The target is a nuclear transport factor 2 family protein from an Anaerolineae bacterium.

Target sequence: MDQRYQDFVAAWEDVVARDDLRGMAMMFTEDAVFRSPAVYKPYQGRKTIAGILSMVVQVFGPLTYTNWWANDAGGVVMQFATTVASPDGDKRLEIEGVDIFQLDDAGKITELRVMIRPLRGLQAVAAGMEALIAQMASSQ

Starting minibinder: SEFAEAVDELLELFEENDENFDALAEQAMKQSDDPLVKEFVRKHKEKIDEAEDDEERFYIVLGFILGMLAYAAGNEELFRRFLRRQ

In silico complex, binder last:
């Protein structure tokens, strides 16, 4: 096993656990692509990705990484579990998903693709993001 | 879709506010008498004053916005995590 994948997984877990927005962003290439679990449209650019992922921190409960896999071509998959508030806010829904990373030869992320289950949980994530954005707009 | 439009609006909002820390700080101070908010404002003002370039300022402002969102939502645990960040 290439030590670079073990090092990458440890670094990613660390920046996530510390809410290190700049550290997380600097793990991406400048023109990296993010593919969300909710919409087909890709997002490009380190700052754009940092913004999206930082908002997800507001929506998710405590997040744990439960397993990971890597291939011989720079691919890394990290499985996670967390919770999200139901759309009406009455309870928290358990969700799980995967972060699918493509790394370049320098170990930087060129693409992050995320998938989440179950469907009801994914819908709650989308609703939580929409509510957060509405709150931001009203506080200006 | 509504979700994609919301994300685009959020990103536009971040870009509009990353150069306006003083306005964000003033708004936070108007909305709260909490000493922790005053400390949060003070710490981010120091980070902004010490920032080396526009990209570093962007991440500082982003962290400020997110901490204040957590505060407004009553998420004290998350707010305190942002308060402790470099």

All structures and binding outcomes here are computed predictions, not measurements.

With L11K/F82W, the binder is predicted to grip the target about as well as before. In the binder's first helix, Lys11 mostly gives up the packing Leu11 has on target Thr48. In its fifth, Trp82 reaches further than phenylalanine, packing on target Leu21 and Val57 and hydrogen bonding to Gln58. Loss and gain may cancel. The starting sequence remains the working design.

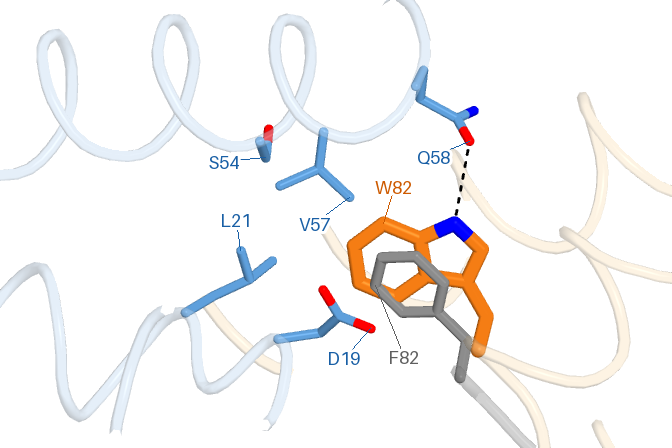
F82W near target Leu21, Val57 and Gln58, with the old side chain gray, the new one orange and target residues blue. Each close-up shows one of several predicted models, with close polar atoms joined by dashes; some don't hold up in repeat predictions, and the text doesn't count them.

E55R/I65E appears, in the model, to impair binding severely. No reliable pose emerges, so the new contacts are unknown. Both changes lie in the fourth helix, where binder Glu55 forms a salt bridge with target Arg46 and Ile65 grazes target Met136. Reversing the first charge could cause repulsion, and the second change puts a charge on a hydrophobic site. Either could be responsible, and neither is kept.

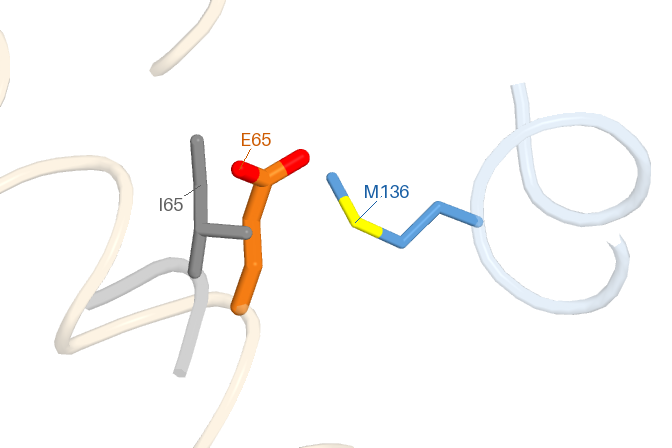
I65E near target Met136, with the variant laid onto the earlier design's pose.

Binding-wise, the F58Y/R81K variant is predicted to be improved. Binder Tyr58 packs on target Lys47 as phenylalanine does, while Lys81 trades the arginine's salt bridge with target Asp19 for a hydrogen bond to target Gln58. Nearby, binder Glu56 gains a salt bridge with target Arg22, though some packing elsewhere is lost. Neither change can take sole credit. This becomes the working design.

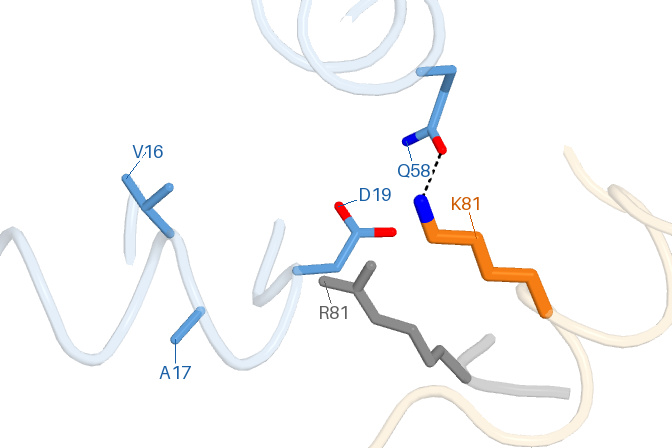
R81K near target Ala17, Asp19 and Gln58.

F3Y/L66S improves the predicted affinity. Binder Tyr3 occupies the same largely hydrophobic patch as phenylalanine, formed by target Ala38, Val39, Ala126 and Met129, and also packs on Glu130. In the fourth helix, a loosely touching leucine gives way to Ser66, which makes a backbone hydrogen bond with target Gln58. Binder Tyr58 now hydrogen bonds to the backbone of target Lys47, so the smaller serine may let the helix settle differently. Both changes carry forward.

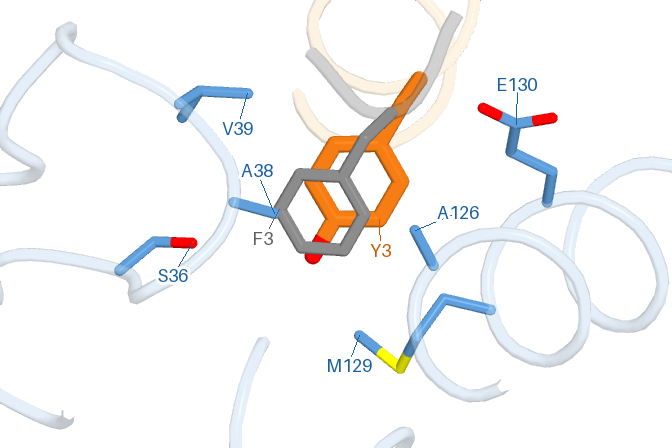
F3Y among target Ala38, Val39, Ala126, Met129 and Glu130.

Under Q27K, the interface is expected to become neither stronger nor weaker. In the binder's second helix, glutamine and lysine both hydrogen bond to the backbone of target Ser139. Lysine adds some packing there, apparently too little to matter. The working design keeps Gln27.

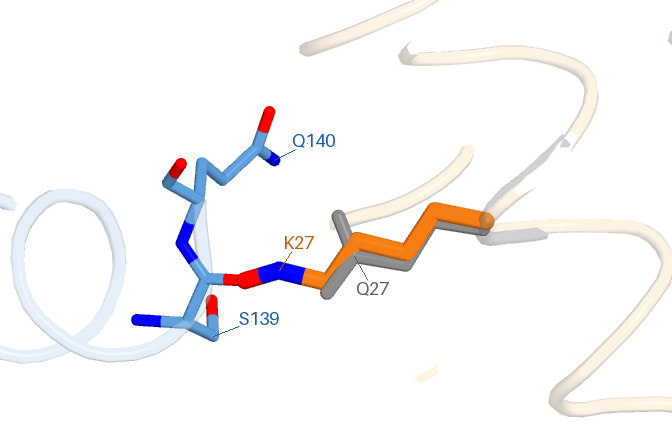
Q27K beside target Ser139 and Gln140.

Carrying Y58H/K81Y, the binder is predicted to fall far short of the working design. Binder His58 preserves the packing and backbone hydrogen bond with target Lys47. Lys81, which in the working design now hydrogen bonds to the backbone of target Ala17 and pairs with Asp19, becomes a neutral tyrosine. Tyr81 finds the backbone of target Arg18 and Asp19 but cannot form the salt bridge. The missing charge is a plausible cost, though the smaller ring at 58 may also matter. The pair is dropped.

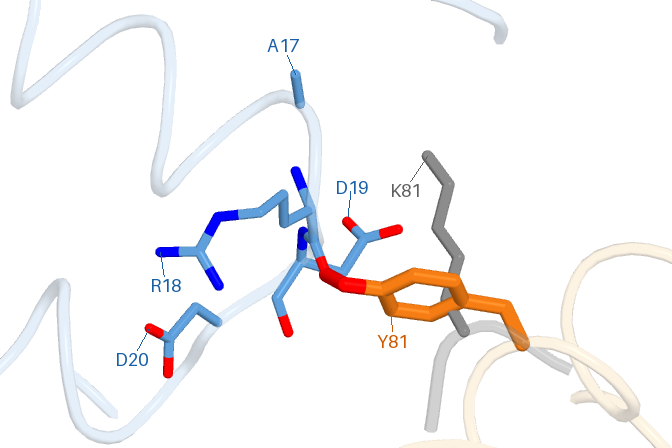
K81Y beside target Ala17, Arg18, Asp19 and Asp20.

With D8E/L13M/A72K/R85Q, the binder is predicted to grip the target better. Binder Met13 packs on target Met136, whereas leucine only brushes Gln140. Near the binder's C terminus, Gln85 hydrogen bonds to the backbone of target Arg18 and Asp19. It gives up the arginine's salt bridge with target Asp20, but also removes a positive charge from beside Arg18. Binder Glu8 loosens the contact with target Lys41, and position 72 has no steady contact either way. Added packing and reduced repulsion may explain the gain. All four changes enter the working design.

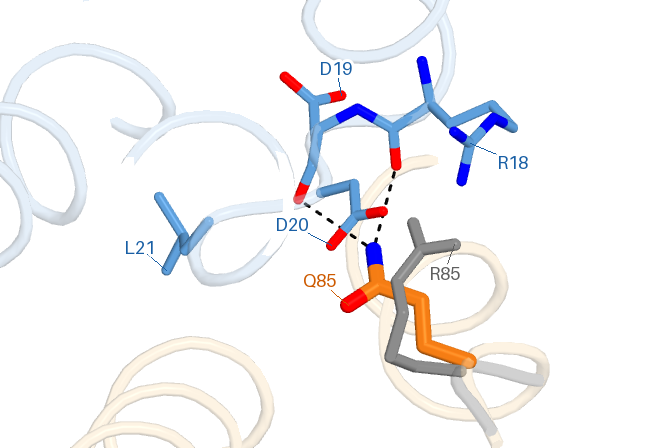
R85Q beside target Arg18, Asp19 and Asp20.

V7W/E9V appears, by prediction, to impair binding. In the first helix, Val7 packs on target Tyr43 and Ile52. Tryptophan keeps Ile52 but leaves Tyr43 for Met129 and Ile133, while binder Val9 loses the glutamate's faint touch on target Ala137. The bulky ring may fit poorly, although it is not tested alone. Both changes are set aside.

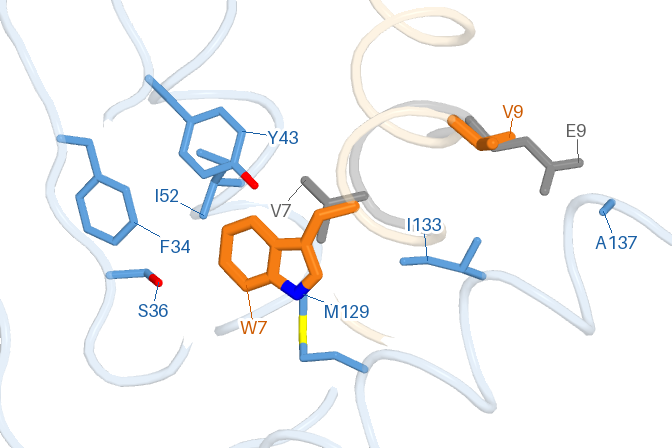
V7W/E9V near target Tyr43, Ile52, Met129, Ile133 and Ala137.

Binding-wise, the Q27K variant of the present working design is predicted to be unchanged. Binder Gln27 now only skims target Ser139, and lysine restores the hydrogen bond to its backbone. This contact seems to contribute little, and glutamine stays.

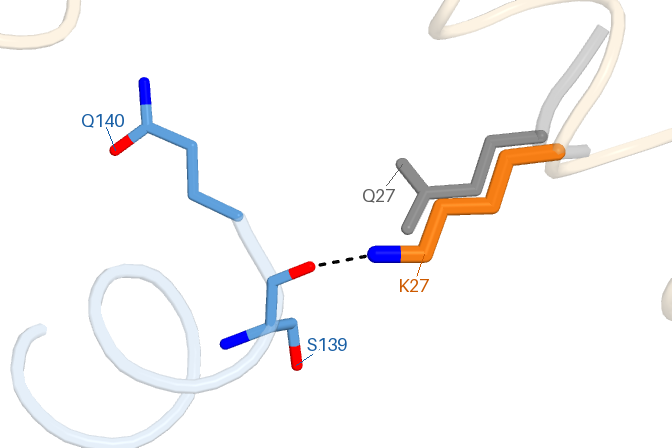
Q27K near target Ser139 and Gln140.

Y58F/S66L/K81R/Q85R greatly weakens the predicted affinity. All four positions return to their starting residues. Binder Phe58 lacks the hydroxyl that bonds to the backbone of target Lys47. Binder Arg81 keeps the salt bridge with target Asp19 but loses the bond to Ala17, and Arg85 again puts like charge beside target Arg18. Binder Leu66 adds packing on target Leu21, Ser54, Met55 and Gln58, without rescuing the design. More contact need not mean a better interface, and the reversions are discarded.

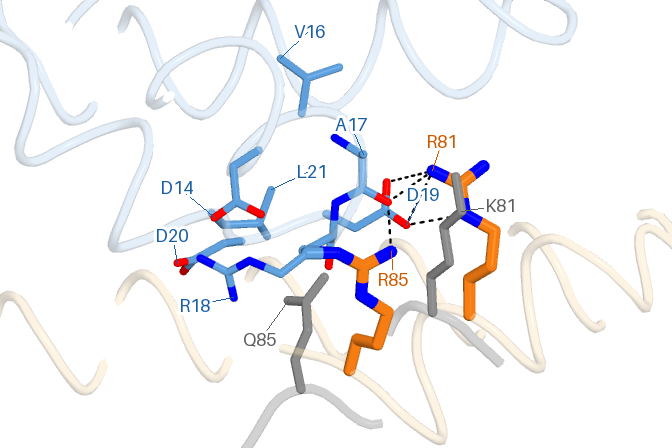
Q85R/K81R near target Ala17, Arg18, Asp19 and Asp20.

Under M13G/Y59M/L69Y/L78Y, the interface is expected to become much weaker. Binder Gly13 has no side chain to pack on target Met136 and may destabilize its helix. Binder Met59 loses the tyrosine's packing on target Arg22, Met26 and Lys47. The new tyrosines add hydrogen bonds, Tyr69 to target Ser139 and the Met136 backbone and Tyr78 to the target Phe60 backbone, but give up packing on Met55 and Gln58 respectively. The lost packing probably outweighs these gains. None of the changes is kept.

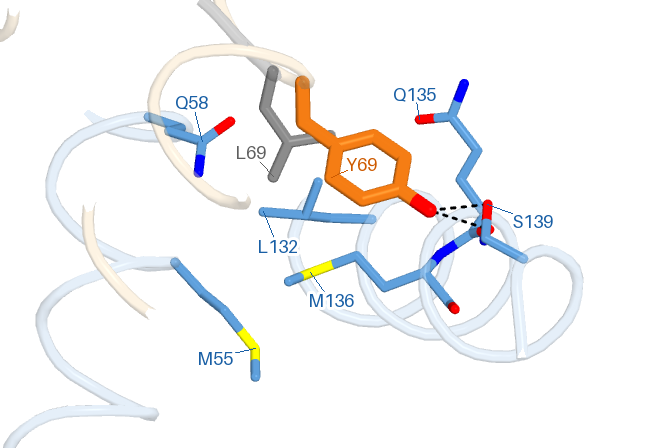
L69Y among target Met55, Leu132, Gln135, Met136 and Ser139.

Carrying A6L, the binder matches the working design in predicted binding. Binder Ala6 already packs on target Ile133, and leucine extends the contact to Glu130. A charged neighbor presumably offers little reward for extra hydrophobic bulk. Alanine stays.

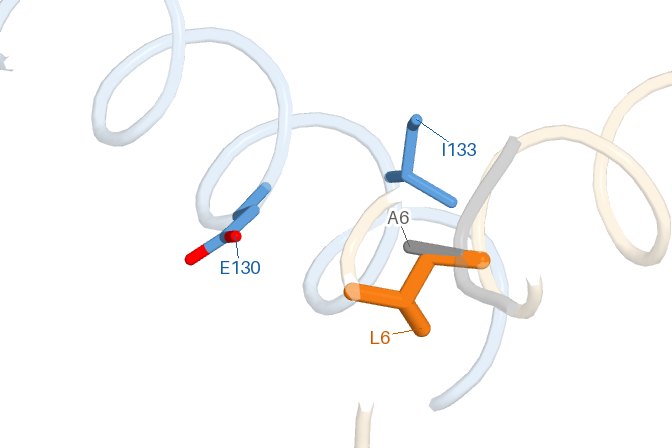
A6L beside target Glu130 and Ile133.

With Y3F/Y58A/L62A/K81R, the binder is predicted to grip the target far worse. Binder Phe3 keeps the tyrosine's packing, making it an unlikely cause. Binder Ala58 loses the hydrogen bond to target Lys47, and Arg81 the one to target Ala17. Binder Leu62 lies against target Leu21, Ala50, Gly51 and Ser54, a surface that alanine scarcely reaches. Shrinking both fourth-helix side chains may hollow out the interface. The working design stands.

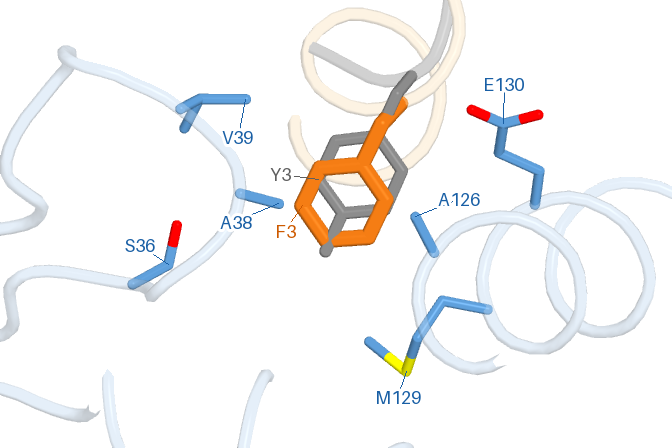
Y3F among target Ala38, Val39, Ala126, Met129 and Glu130.

Y58V/Y59F/K81R/L83R appears, in the model, to impair binding severely. Binder Val58 cannot hydrogen bond to target Lys47, and Phe59 keeps most of the tyrosine's packing but exchanges target Lys47 for Arg46. This time binder Arg81 reproduces the lysine's contacts, while position 83 stays clear of the target. Suspicion therefore falls on the lost tyrosines, though an effect of Arg83 on the fold is possible. These changes are dropped.

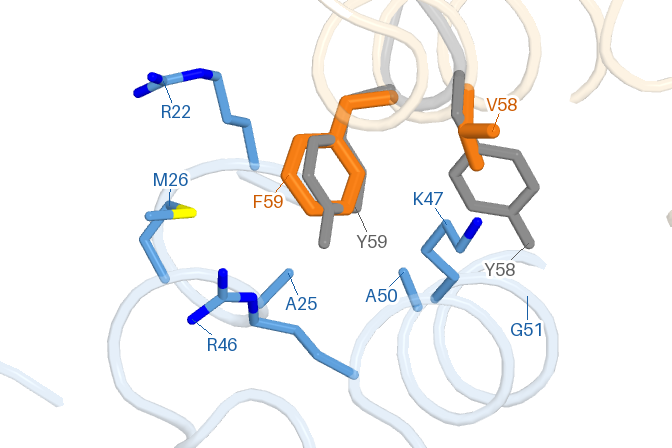
Y59F/Y58V near target Arg22, Ala25, Met26, Arg46, Lys47 and Ala50.

Binding-wise, the L10A variant is predicted to be improved. Binder Ala10 still packs on target Met55 and Ile133 but no longer on Met136. Along the same helix, Leu11 gains packing on target Gly51 and Glu15 forms a salt bridge with target Lys47, while binder Val7 and Leu69 lose some packing. The gain belongs to this single change, perhaps because a smaller side chain lets the helix seat better. Ala10 joins the working design.

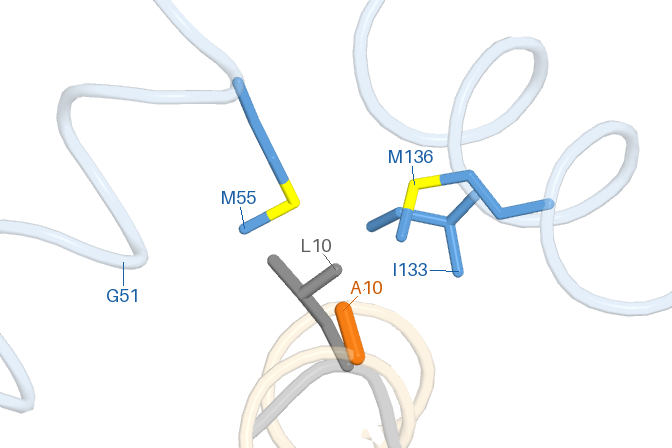
L10A among target Gly51, Met55, Ile133 and Met136.

V7I leaves the predicted affinity about where it is. Binder Ile7 keeps the valine's packing on target Tyr43 and adds Ile52, but binder Leu11 loses Ile52 in turn. The contact seems merely to pass between neighbors, and valine is retained.

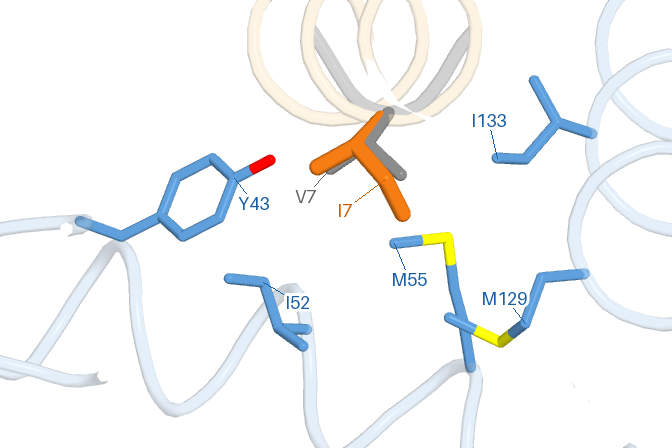
V7I near target Tyr43 and Ile52.

Under A6T, the interface is expected to become neither stronger nor weaker. Like leucine, binder Thr6 packs on target Glu130 as well as Ile133, while binder Tyr3 loses a backbone hydrogen bond to Glu130. Position 6 seems tolerant, and it remains alanine.

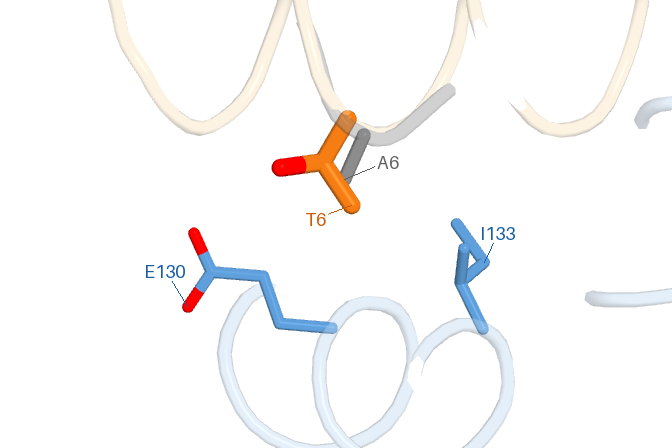
A6T beside target Glu130 and Ile133.

Carrying E2G, the binder is predicted to match the working design. Glycine removes the like-charge pairing of binder Glu2 with target Glu130, but the backbone hydrogen bond from binder Tyr3 to Glu130 also goes. The effects may offset, or both be minor. The change is not kept.

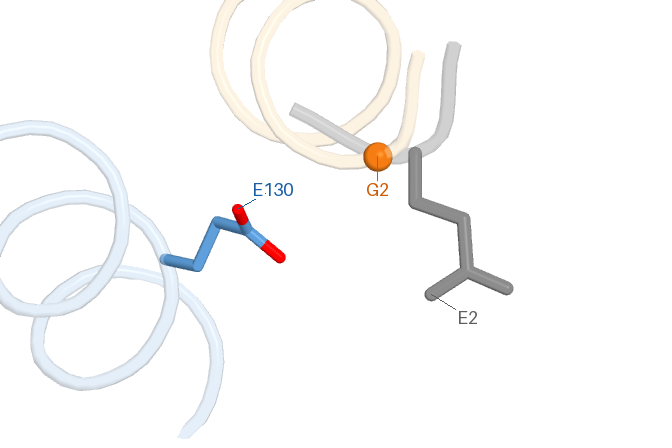
E2G near target Glu130.

The best design overall carries F3Y/D8E/L10A/L13M/F58Y/L66S/A72K/R81K/R85Q. It is predicted to bind far better than the starting sequence, with a confidently modelled interface.

Final sequence: SEYAEAVEEALEMFEENDENFDALAEQAMKQSDDPLVKEFVRKHKEKIDEAEDDEERYYIVLGFISGMLAYKAGNEELFRKFLRQQ

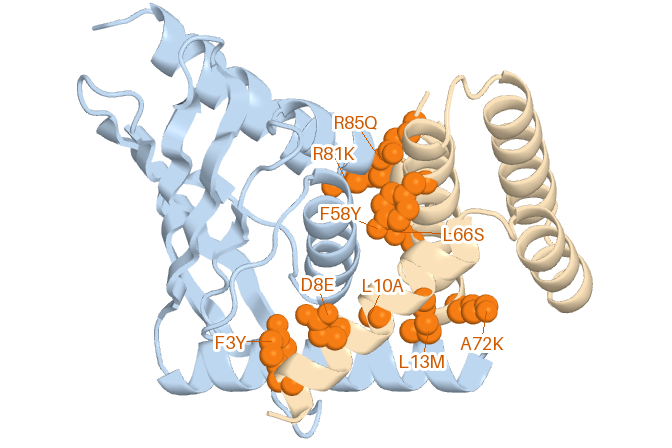
The final complex, with the target pale blue, the binder pale orange and side chains that differ from the start as orange spheres.

Along the binder's first helix, the predictions favor hydrophobic side chains of the right size: an aromatic at 3 against target Ala38, Val39 and Met129, valine or isoleucine at 7 against Tyr43, and alanine at 10 against Met55 and Ile133. Binder Met13 and Phe14 cover target Met136. Along the fourth helix, they favor Tyr58 bonded to the target Lys47 backbone, Tyr59 across target Arg22, Ala25 and Met26, a small serine at 66, and leucines at 62 and 69 against target Leu21 and Leu132 respectively.

Around this packing, the favored design pairs opposite charges: binder Glu8 with target Lys41, Glu15 with Lys47, Glu55 with Arg46, Glu56 with Arg22, and Lys81 with Asp19. A neutral glutamine at 85 suits the backbone around target Arg18. The changes tried alone at binder positions 2, 6 and 27 make little predicted difference.

The predictions argue against tryptophan at 7, a positive charge at 55 or 85, a negative charge at 65, stripping the side chains at 13 or 62, and replacing Tyr58, Tyr59 or Lys81. These cautions all come from combined changes, and positions 58 and 81 never change separately, so the case for any one of them is less certain than the case for alanine at 10.